# A nanobody against a Lacibacter PC4 domain protein, step by step

The target is the transcriptional coactivator p15 (PC4) C-terminal domain-containing protein from Lacibacter.

Target sequence: MSSNSFHIMVETKTKGKFRMEVEHYYSSAQVERFKIKGKNDRYILMEKRLDLKRQPWKVTKVDINTSNYQEAAMALRDMQDAIDSYLNQKGNKKEP

Starting nanobody, numbered sequentially and not by an antibody scheme: EVQLVESGGGLVQAGGSLRLSCVASGIDVEEEILAWYRQPPGNERDWVATIIDEVTLYADSVKGRFTVSRDNAKNTLYLQMNSLEPEDTATYYCWDLDDLIWGQGTLVTVSS

Computed backbone of the complex, before any changes:
């Protein structure tokens, strides 16, 4: 199996920290797609457009079991930031 | 400066429909996480719906009756409310998650 999965630490303003498994399941010149795994086979899908400079992230599916969707929506931005931080650390070690 | 201005509230009979508007300035509605909340008289503010990019989420009590949408050209968020019930009576607010800003609210009264 390829090493397409990694963990991120999501820190929210209201619920503290939690660790999530992320699968990088698609990559092309224009877009990368991620599955952030939740409980009970539920998940969130996001894509990052590589050809956009502004607002490259799009949330394409939210399938999670929560009673507070506003708080869950705040966590989506934190997940994007955490994935960006993970990818930037990898990218910064491969300068031309 | 970010501002959100709700409008479209009013008195409507049960079973009727109403469309609320939230006009934004200082942000682009297509780029933000936006939500509708409502506060029934004498009660706490309850979540109604959220729109995130291509995803819409709804409270169980409004699923199938309410639809959130955007008009990016008018920089406006909408809440289409159908099959209204007296329990939908509340002041409705729009909310910008990224800037933590509320609108001033618009009152919806549903008569039996």
């Amino acid at each position: 199996m390829s090493s397409n999965s990694f963990h991120i630490m999501v820190e929210t303003k209201t619920k503290g920290k939690f660790r999530m498994e992320v699968e990088h399941y698609y990559s092309s010149a224009q877009v990368e797609r991620f599955k952030i795994k939740g409980k009970n086979d539920r998940y969130i899908l996001m894509e990052k457009r590589l050809d956009l400079k502004r607002q490259p992230w799009k949330v394409t599916k939210v399938d999670i079991n929560t009673s507070n969707y506003q708080e869950a929506a705040m966590a989506l931005r934190d997940m994007q930031d955490a994935i960006d931080s993970y990818l930037n650390q990898k990218g910064n070690k491969k300068e031309p | 400066e970010v501002q959100l201005v709700e409008s479209g509230g009013g008195l409507v009979q049960a079973g009727g429909s109403l469309r609320l508007s939230c006009v934004a300035s200082g942000i682009d509605v297509e780029e933000e996480i936006l939500a509708w909340y409502r506060q029934p008289p004498g009660n706490e503010r309850d979540w109604v719906a959220t729109i995130i990019d291509e995803v819409t989420l709804y409270a169980d009590s409004v699923k199938g009756r309410f639809t959130v949408s955007r008009d990016n050209a008018k920089n406006t968020l909408y809440l289409q409310m159908n099959s209204l019930e007296p329990e939908d009576t509340a002041t409705y607010y729009c909310w910008d998650l990224d800037d933590l800003i509320w609108g001033q609210g618009t009152l919806v009264t549903v008569s039996s």

All structures and binding outcomes here are computational estimates, and none has been measured.

## The CDR loops

Step 1 makes the substitution Ile52Arg in the binder's CDR2. The starting design has no reliably predicted position on the target, so Ile52 has no contacts to describe. The variant is predicted to underperform the starting design. It cannot be placed reliably either, which leaves the drop unexplained. The starting design remains the template, the best design so far, on which each step builds.

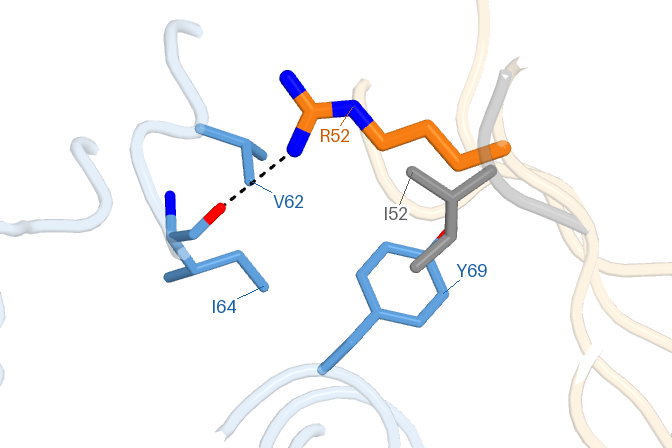
Ile52Arg near target Val62, Ile64 and Tyr69, with the old binder laid onto the new pose, the old side chain in gray, the new one in orange and target residues in blue. Dashes in these pictures mark polar contacts in a single prediction; the discussion ignores those that don't recur across predictions.

Step 2 combines Leu57Phe in CDR2 with Leu97Lys in CDR3, again at positions with no dependable contacts. For this pair, the model expects binding to fall. The placement is still uncertain, so neither the added ring nor the added charge can be blamed, and both leucines stay.

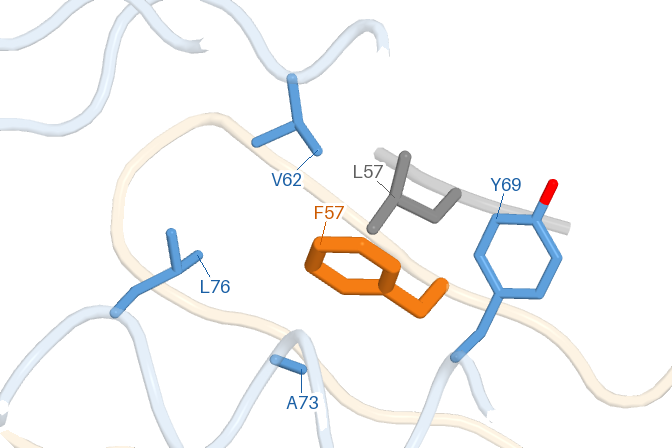
Leu57Phe beside target Val62, Tyr69, Ala73 and Leu76.

Step 3 replaces adjacent CDR1 glutamates, whose partners are likewise unknown, through Glu31Tyr and Glu32His. With these substitutions, the binder is expected to bind much more tightly, and it becomes the template.

The complex now has a well-defined arrangement. Binder Tyr31 lies against target Arg54 and Gln55, and its backbone hydrogen-bonds to target Arg77, which binder His32 only grazes. The pair may help CDR1 settle against this surface, although their contributions cannot be separated. A backbone bond depends on how the loop sits and need not require any particular side chain.

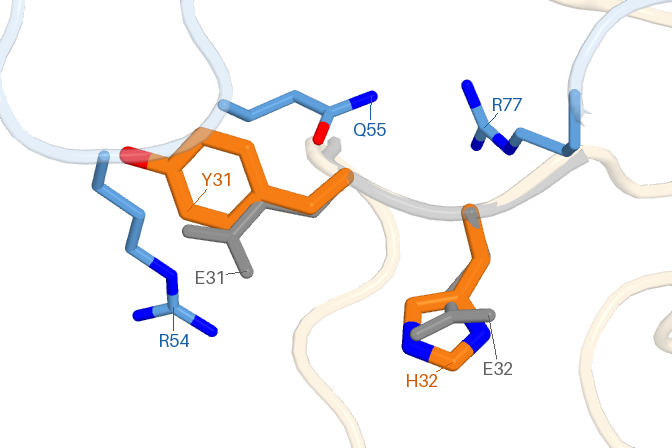
Glu31Tyr and Glu32His with target Arg54, Gln55 and Arg77.

## The target's strand and Arg77

Step 4 makes Asp53Ser in CDR2. In the template, Asp53 rests against target Lys58 and hydrogen-bonds to the backbone of target Val59, both in a strand. The Asp53Ser variant probably binds far worse, and it is dropped. The model no longer settles on a position for the binder. Serine can form hydrogen bonds, but it is shorter and uncharged, so it may be a poor replacement for a carboxylate that meets the backbone beside a lysine.

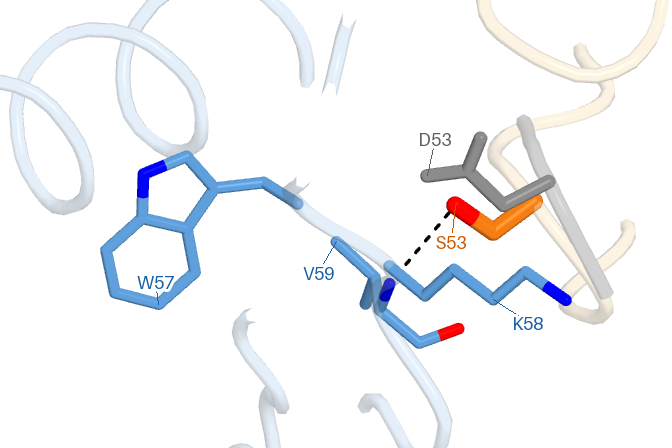
Asp53Ser beside target Trp57, Lys58 and Val59.

Step 5 pairs Tyr31Glu with Ile52Thr. Binder Tyr31 contacts target Arg54, Gln55 and Arg77, while binder Ile52 nestles against target Val59 and Leu76. Carrying both substitutions, the binder is predicted to bind far worse than the template, which stands. Its placement again becomes uncertain. The smaller, more polar threonine may cover that hydrophobic patch poorly, or the returning glutamate may unsettle CDR1, and this step cannot distinguish the two.

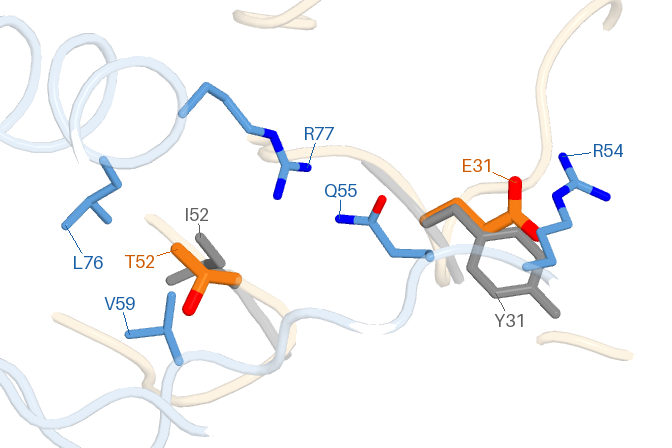
Tyr31Glu and Ile52Thr laid onto the template's pose, with target Arg54, Gln55, Val59, Leu76 and Arg77.

Step 6 makes Asp98Gln in CDR3, where the aspartate forms a salt bridge with target Arg77. This binder is computed to underperform the template by a wide margin, so Asp98 stays. The neutral glutamine hardly meets the arginine, which also loses its bond to the backbone of binder Tyr31 and its packing with binder Ile33. A likely reading is that the salt bridge holds the long, flexible arginine where CDR1 can use it, so a change in one loop costs contacts in another.

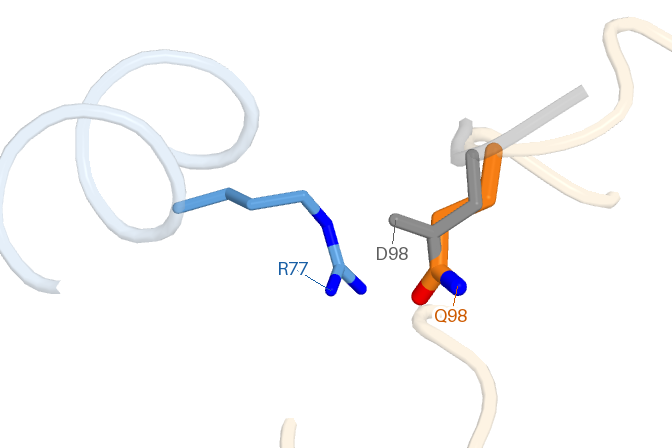
Asp98Gln with target Arg77.

Step 7 combines Ile33Val and Asp53Asn. Binder Ile33 leans on target Arg77, and binder Asp53 meets the target strand at Lys58 and Val59. The model expects binding to fall sharply, and neither substitution is kept. No dependable complex emerges, even though valine is only one carbon smaller than isoleucine and asparagine is shaped like aspartate. The missing bulk, the missing charge or both could be responsible.

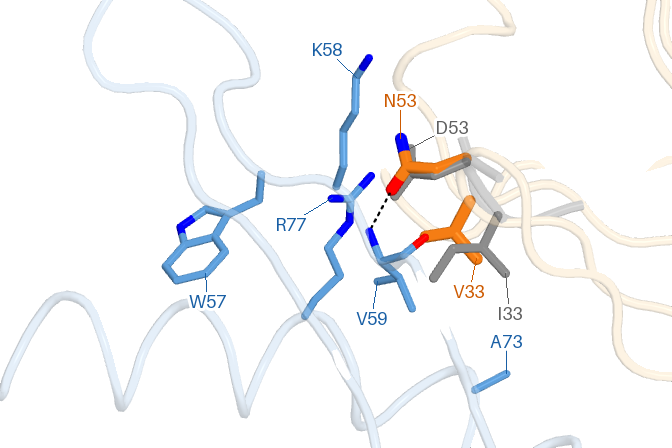
Asp53Asn and Ile33Val with target Trp57, Lys58, Val59, Ala73 and Arg77.

## The target's helical face

Step 8 introduces Leu34Met in CDR1 and Thr50His in CDR2, where neither old residue touches the target consistently. With these substitutions, the binder is expected to bind more tightly, and both enter the template.

Binder His50 reaches target Gln70 and Ala73, while binder Met34 still has no regular partner. Elsewhere, binder Ile33 gains contact with target Leu76, the binder's framework Asp60 hydrogen-bonds to target Thr66, and binder Val55 leaves target Lys61. The histidine ring plausibly fills a gap that threonine could not span, though the methionine may help indirectly.

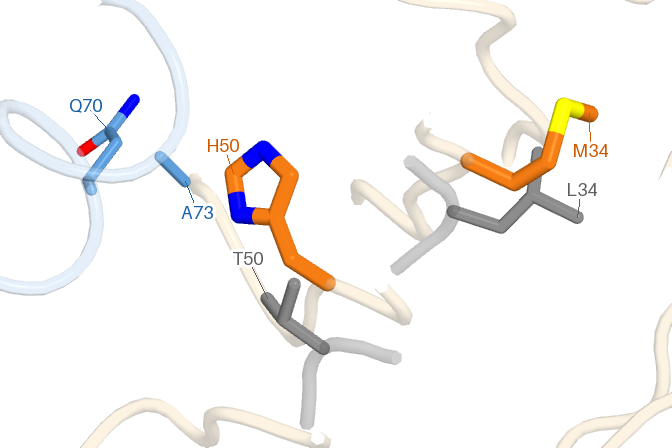
Thr50His and Leu34Met with target Gln70 and Ala73.

Step 9 exchanges isomers through Ile33Leu and Leu57Ile. Binder Ile33 sits against target Leu76 and Arg77, and binder Leu57 against target Val62 and Tyr69. This variant probably binds far worse, and the template is unchanged. The binder can no longer be placed with confidence. Size and hydrophobicity are essentially preserved, which suggests that at least one of these sites is sensitive to where the side chain branches.

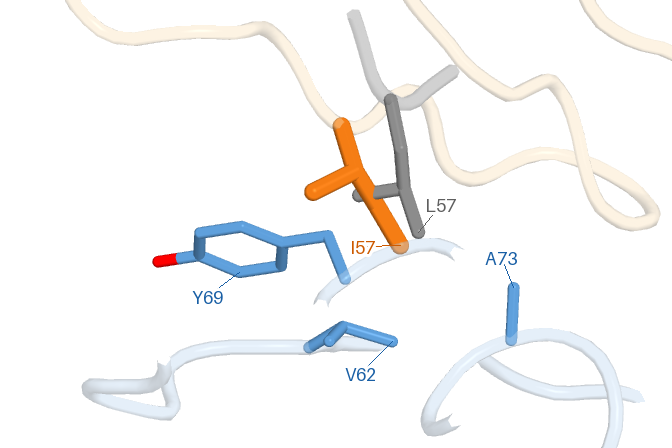
Leu57Ile beside target Val62, Tyr69 and Ala73.

Step 10 makes Leu97Gln in CDR3, where the leucine lies against target Ala73 and Met74. Carrying Leu97Gln, the binder is predicted to bind better than the template, and takes its place.

Gln97 keeps the contact with target Met74 and adds a hydrogen bond to the backbone of target Ala73. Binder Trp95 now also meets that methionine, while binder His50 loses target Gln70. Glutamine seems to suit this site because its methylene groups can still pack while its amide engages a polar backbone group, which a leucine side chain cannot do.

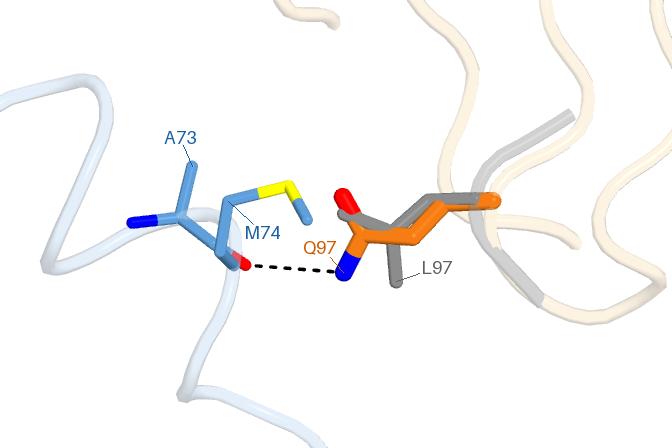
Leu97Gln with target Ala73 and Met74.

Step 11 pairs Ile33Gly with Leu100Tyr. Binder Ile33 packs against target Leu76 and Arg77, whereas Leu100 in CDR3 only brushes target Lys13. The variant is predicted to fall far short of the template and is set aside.

Several contacts appear: binder Tyr100 packs and hydrogen-bonds with target Lys13, binder Glu54 forms a salt bridge with target Lys58, and binder Ile52 and Asp53 gain packing with target Arg77 and Val59, respectively. However, Gly33 scarcely reaches target Arg77, and binder Asp28 and Tyr31 both let go of target Arg54. Glycine probably leaves a cavity and loosens CDR1, at a cost the new contacts do not repay.

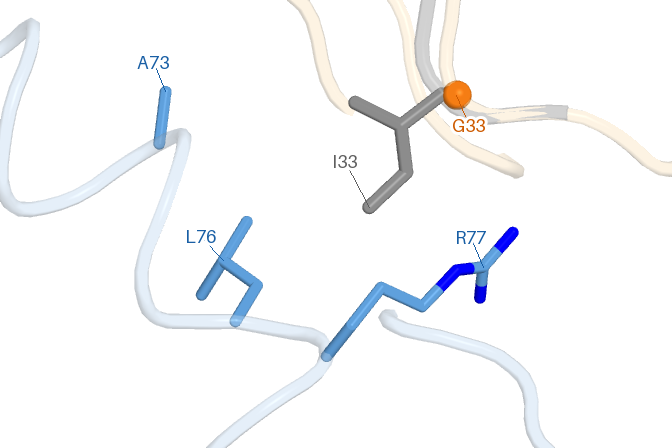
Ile33Gly with target Ala73, Leu76 and Arg77.

## CDR2 along the strand

Step 12 makes Asp53His, replacing the residue that touches target Lys58 and bonds to the backbone of target Val59. For Asp53His, the model expects binding to fall, so the aspartate stays. Histidine keeps the lysine contact but loses the hydrogen bond, and binder Asp28 stops packing against target Arg54. Together with the serine result, this suggests that the site favors a well-placed, negatively charged hydrogen-bond acceptor over packing alone.

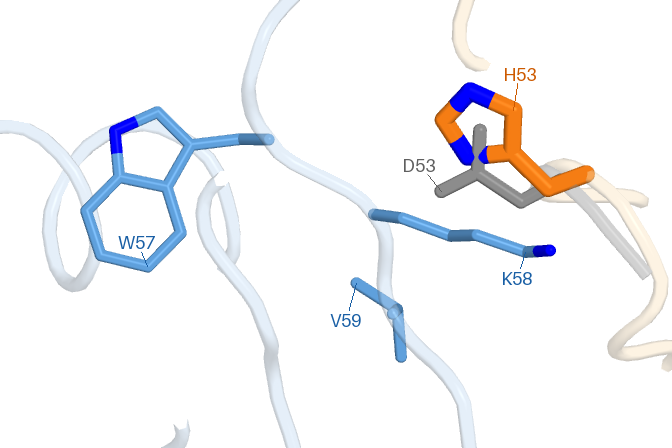
Asp53His beside target Trp57, Lys58 and Val59.

Step 13 combines Leu57Val and Leu100Ser. Binder Leu57 contacts target Val62 and Tyr69, and binder Leu100 skims target Lys13. With this pair, the binder is expected to bind less tightly, and the template holds. Val57 keeps the same partners, Ser100 has no lasting contact, and binder Asp28 loses its packing with target Arg54. The shorter valine may fit less snugly, but the contacts do not clearly explain the decline.

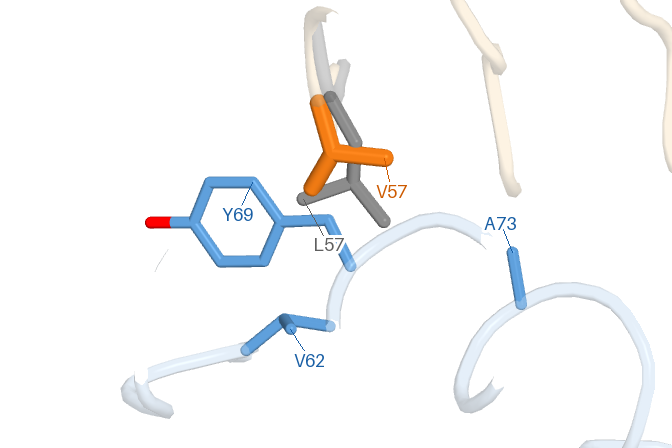
Leu57Val beside target Val62, Tyr69 and Ala73.

## Around the target's Arg54 and Gln55 loop

Step 14 makes Tyr31Phe and Tyr58Leu. Binder Tyr31 lies against target Arg54 and Gln55, with its backbone bonded to target Arg77, while binder Tyr58 only grazes target Tyr69. The variant probably binds about as well as the template, which is retained. Phe31 reproduces the tyrosine's contacts, and Leu58 remains marginal. Neither the hydroxyl at position 31 nor the ring at position 58 appears necessary.

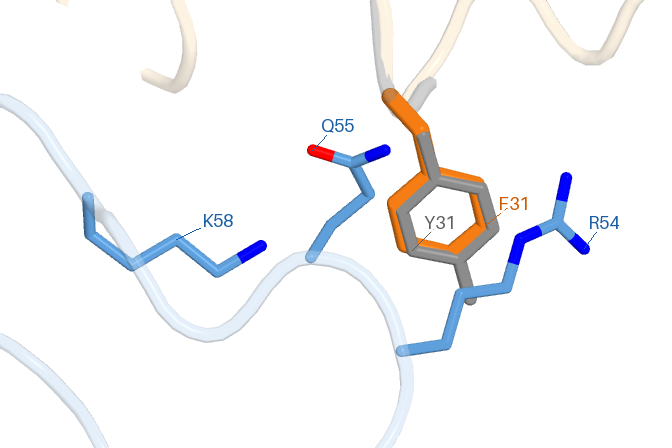
Tyr31Phe with target Arg54, Gln55 and Lys58.

Step 15 pairs Tyr31Leu with Ile33Thr, changing the tyrosine on the target loop and the isoleucine against target Leu76 and Arg77. Carrying both, the binder is predicted to bind far worse than the template, and neither is adopted.

Each new residue makes only glancing contact with target Arg77. Binder Asp28 loses its packing with target Arg54, and binder Asp60 its bond to target Thr66. Binder Gln97 shifts its hydrogen bond from the backbone of target Ala73 to that of Met74, and binder Leu57 picks up the alanine. The isoleucine is a plausible source of this disturbance, since every variant replacing it fares badly, but it is never changed alone.

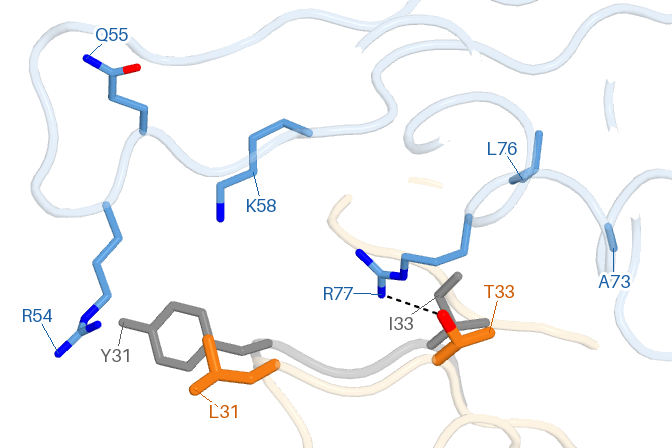
Tyr31Leu and Ile33Thr with target Arg54, Gln55, Lys58, Ala73, Leu76 and Arg77.

Step 16 introduces His32Met and Ile52Tyr. Binder His32 lightly touches target Arg77, and binder Ile52 covers target Val59 and Leu76. In the prediction, this binder greatly underperforms the template and is discarded.

Met32 stays peripheral. Tyr52 keeps the hydrophobic partners, adds packing and a hydrogen bond with target Arg77, and bonds to the backbone of target Trp57, while binder Asp28 loses packing with target Arg54. These contacts do not account for so large a drop. The bulky ring may strain the fit, or His32 may have an indirect role.

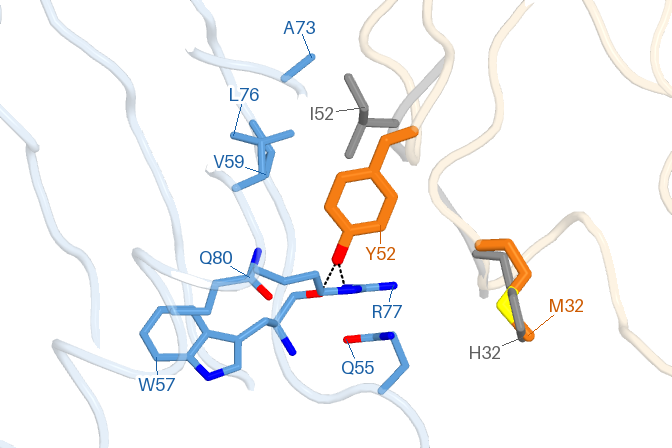
Ile52Tyr and His32Met among target residues including Trp57, Val59, Leu76 and Arg77.

Step 17 makes Tyr31Asp alone, removing the ring that lies against target Arg54 and Gln55. The model expects binding to hold, and the template keeps its tyrosine. Asp31 retains the contact with target Gln55 and the backbone bond to target Arg77, although neither it nor binder Asp28 packs against target Arg54. The gain in step 3 is therefore hard to attribute simply to adding a ring or removing a negative charge at position 31. The position of the backbone may matter more, or the change at position 32 may have contributed.

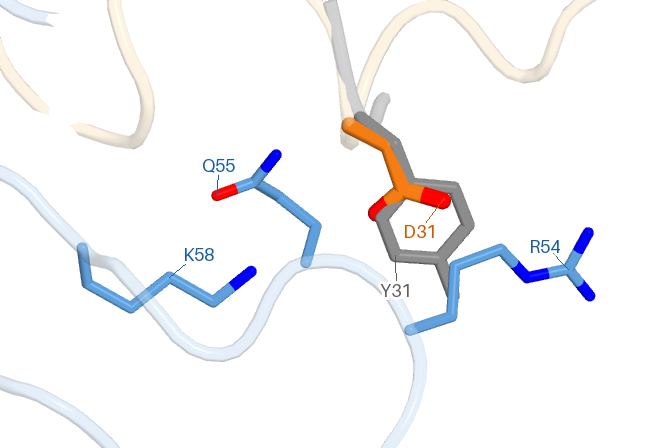
Tyr31Asp with target Arg54, Gln55 and Lys58.

Step 18 combines Asp28Gln and Tyr31Met. Both old residues rest against target Arg54, and the aspartate also forms a salt bridge with it. With this pair, the binder is expected to bind about as tightly, and the template is unchanged. Gln28 hydrogen-bonds to that arginine, while Met31 packs against it and keeps the backbone bond to target Arg77. This salt bridge seems replaceable, unlike the one in step 6, perhaps because fewer important contacts depend on it.

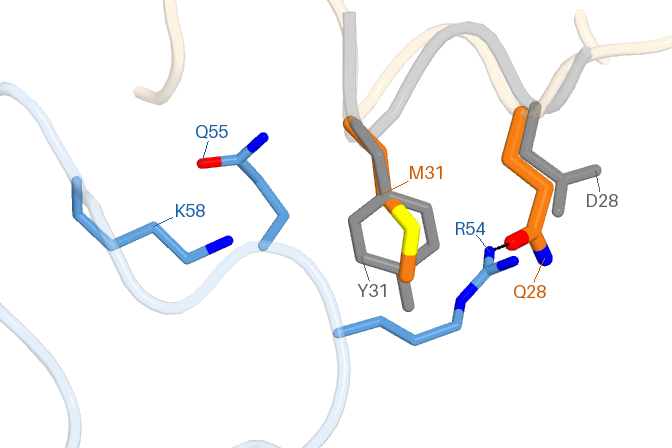
Tyr31Met and Asp28Gln with target Arg54, Gln55 and Lys58.

## Between strand and helix

Step 19 makes Glu54Leu and Leu57Glu in CDR2. Binder Glu54 just brushes target Val59, while binder Leu57 sits against target Val62 and Tyr69. This variant probably binds far worse, and it is not kept. The model finds no reliable placement for it. Pressing a carboxylate against a largely nonpolar patch would strip it of water with little in return, which is a likely cause, although the change at position 54 may share the blame.

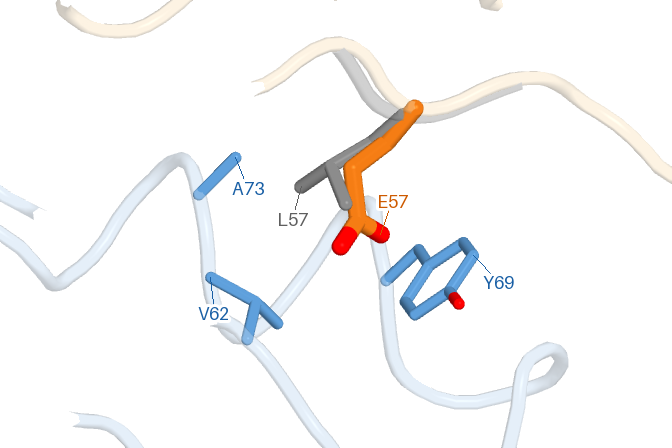
Leu57Glu laid onto the template's pose, beside target Val62, Tyr69 and Ala73.

## The interface as a whole

The best design is the template from step 10, carrying Glu31Tyr, Glu32His, Leu34Met, Thr50His and Leu97Gln. It has a confidently modelled interface and is predicted to bind far better than the starting nanobody.

Final sequence: EVQLVESGGGLVQAGGSLRLSCVASGIDVEYHIMAWYRQPPGNERDWVAHIIDEVTLYADSVKGRFTVSRDNAKNTLYLQMNSLEPEDTATYYCWDQDDLIWGQGTLVTVSS

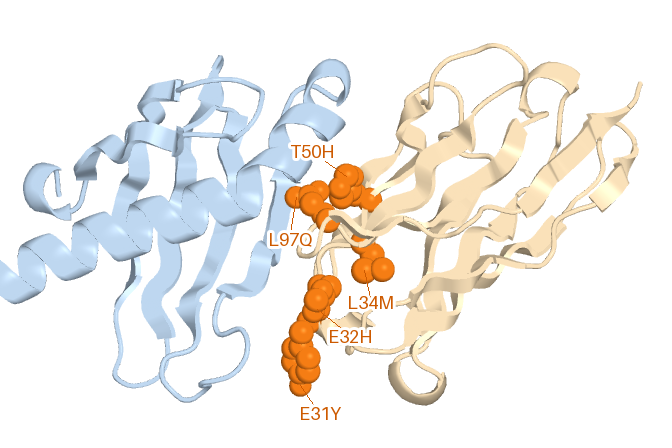
The whole final complex, with the target in pale blue, the binder in pale orange and the side chains that differ from the start as orange spheres.

The predictions favor a binder that engages the target's helix and strand together. Single substitutions give the clearest guidance: aspartate at binder position 98 to pair with target Arg77, aspartate at 53 to meet the backbone of target Val59, and glutamine at 97 to bond to the backbone of target Ala73 while packing against Met74.

Around these polar contacts, the predictions favor closely fitting aliphatic side chains: binder Ile33 against target Leu76 and Arg77, binder Ile52 against target Val59 and Leu76, and binder Leu57 against target Val62 and Tyr69. That evidence comes mostly from paired substitutions, as does the case for binder His50 with Met34. The binder's Tyr37, Trp47, Val55, Asp60 and Trp95 also contact the target, but their preferences are untested.

Binder positions 28, 31 and 58 appear more forgiving. Position 31 accepts tyrosine, phenylalanine, aspartate or methionine, each with its backbone still bonded to target Arg77. The predictions argue against replacing the binder's aspartates at 53 and 98, against reshaping its side chains at 33, 52 and 57 or making them polar, and against judging a substitution only by the contacts it adds.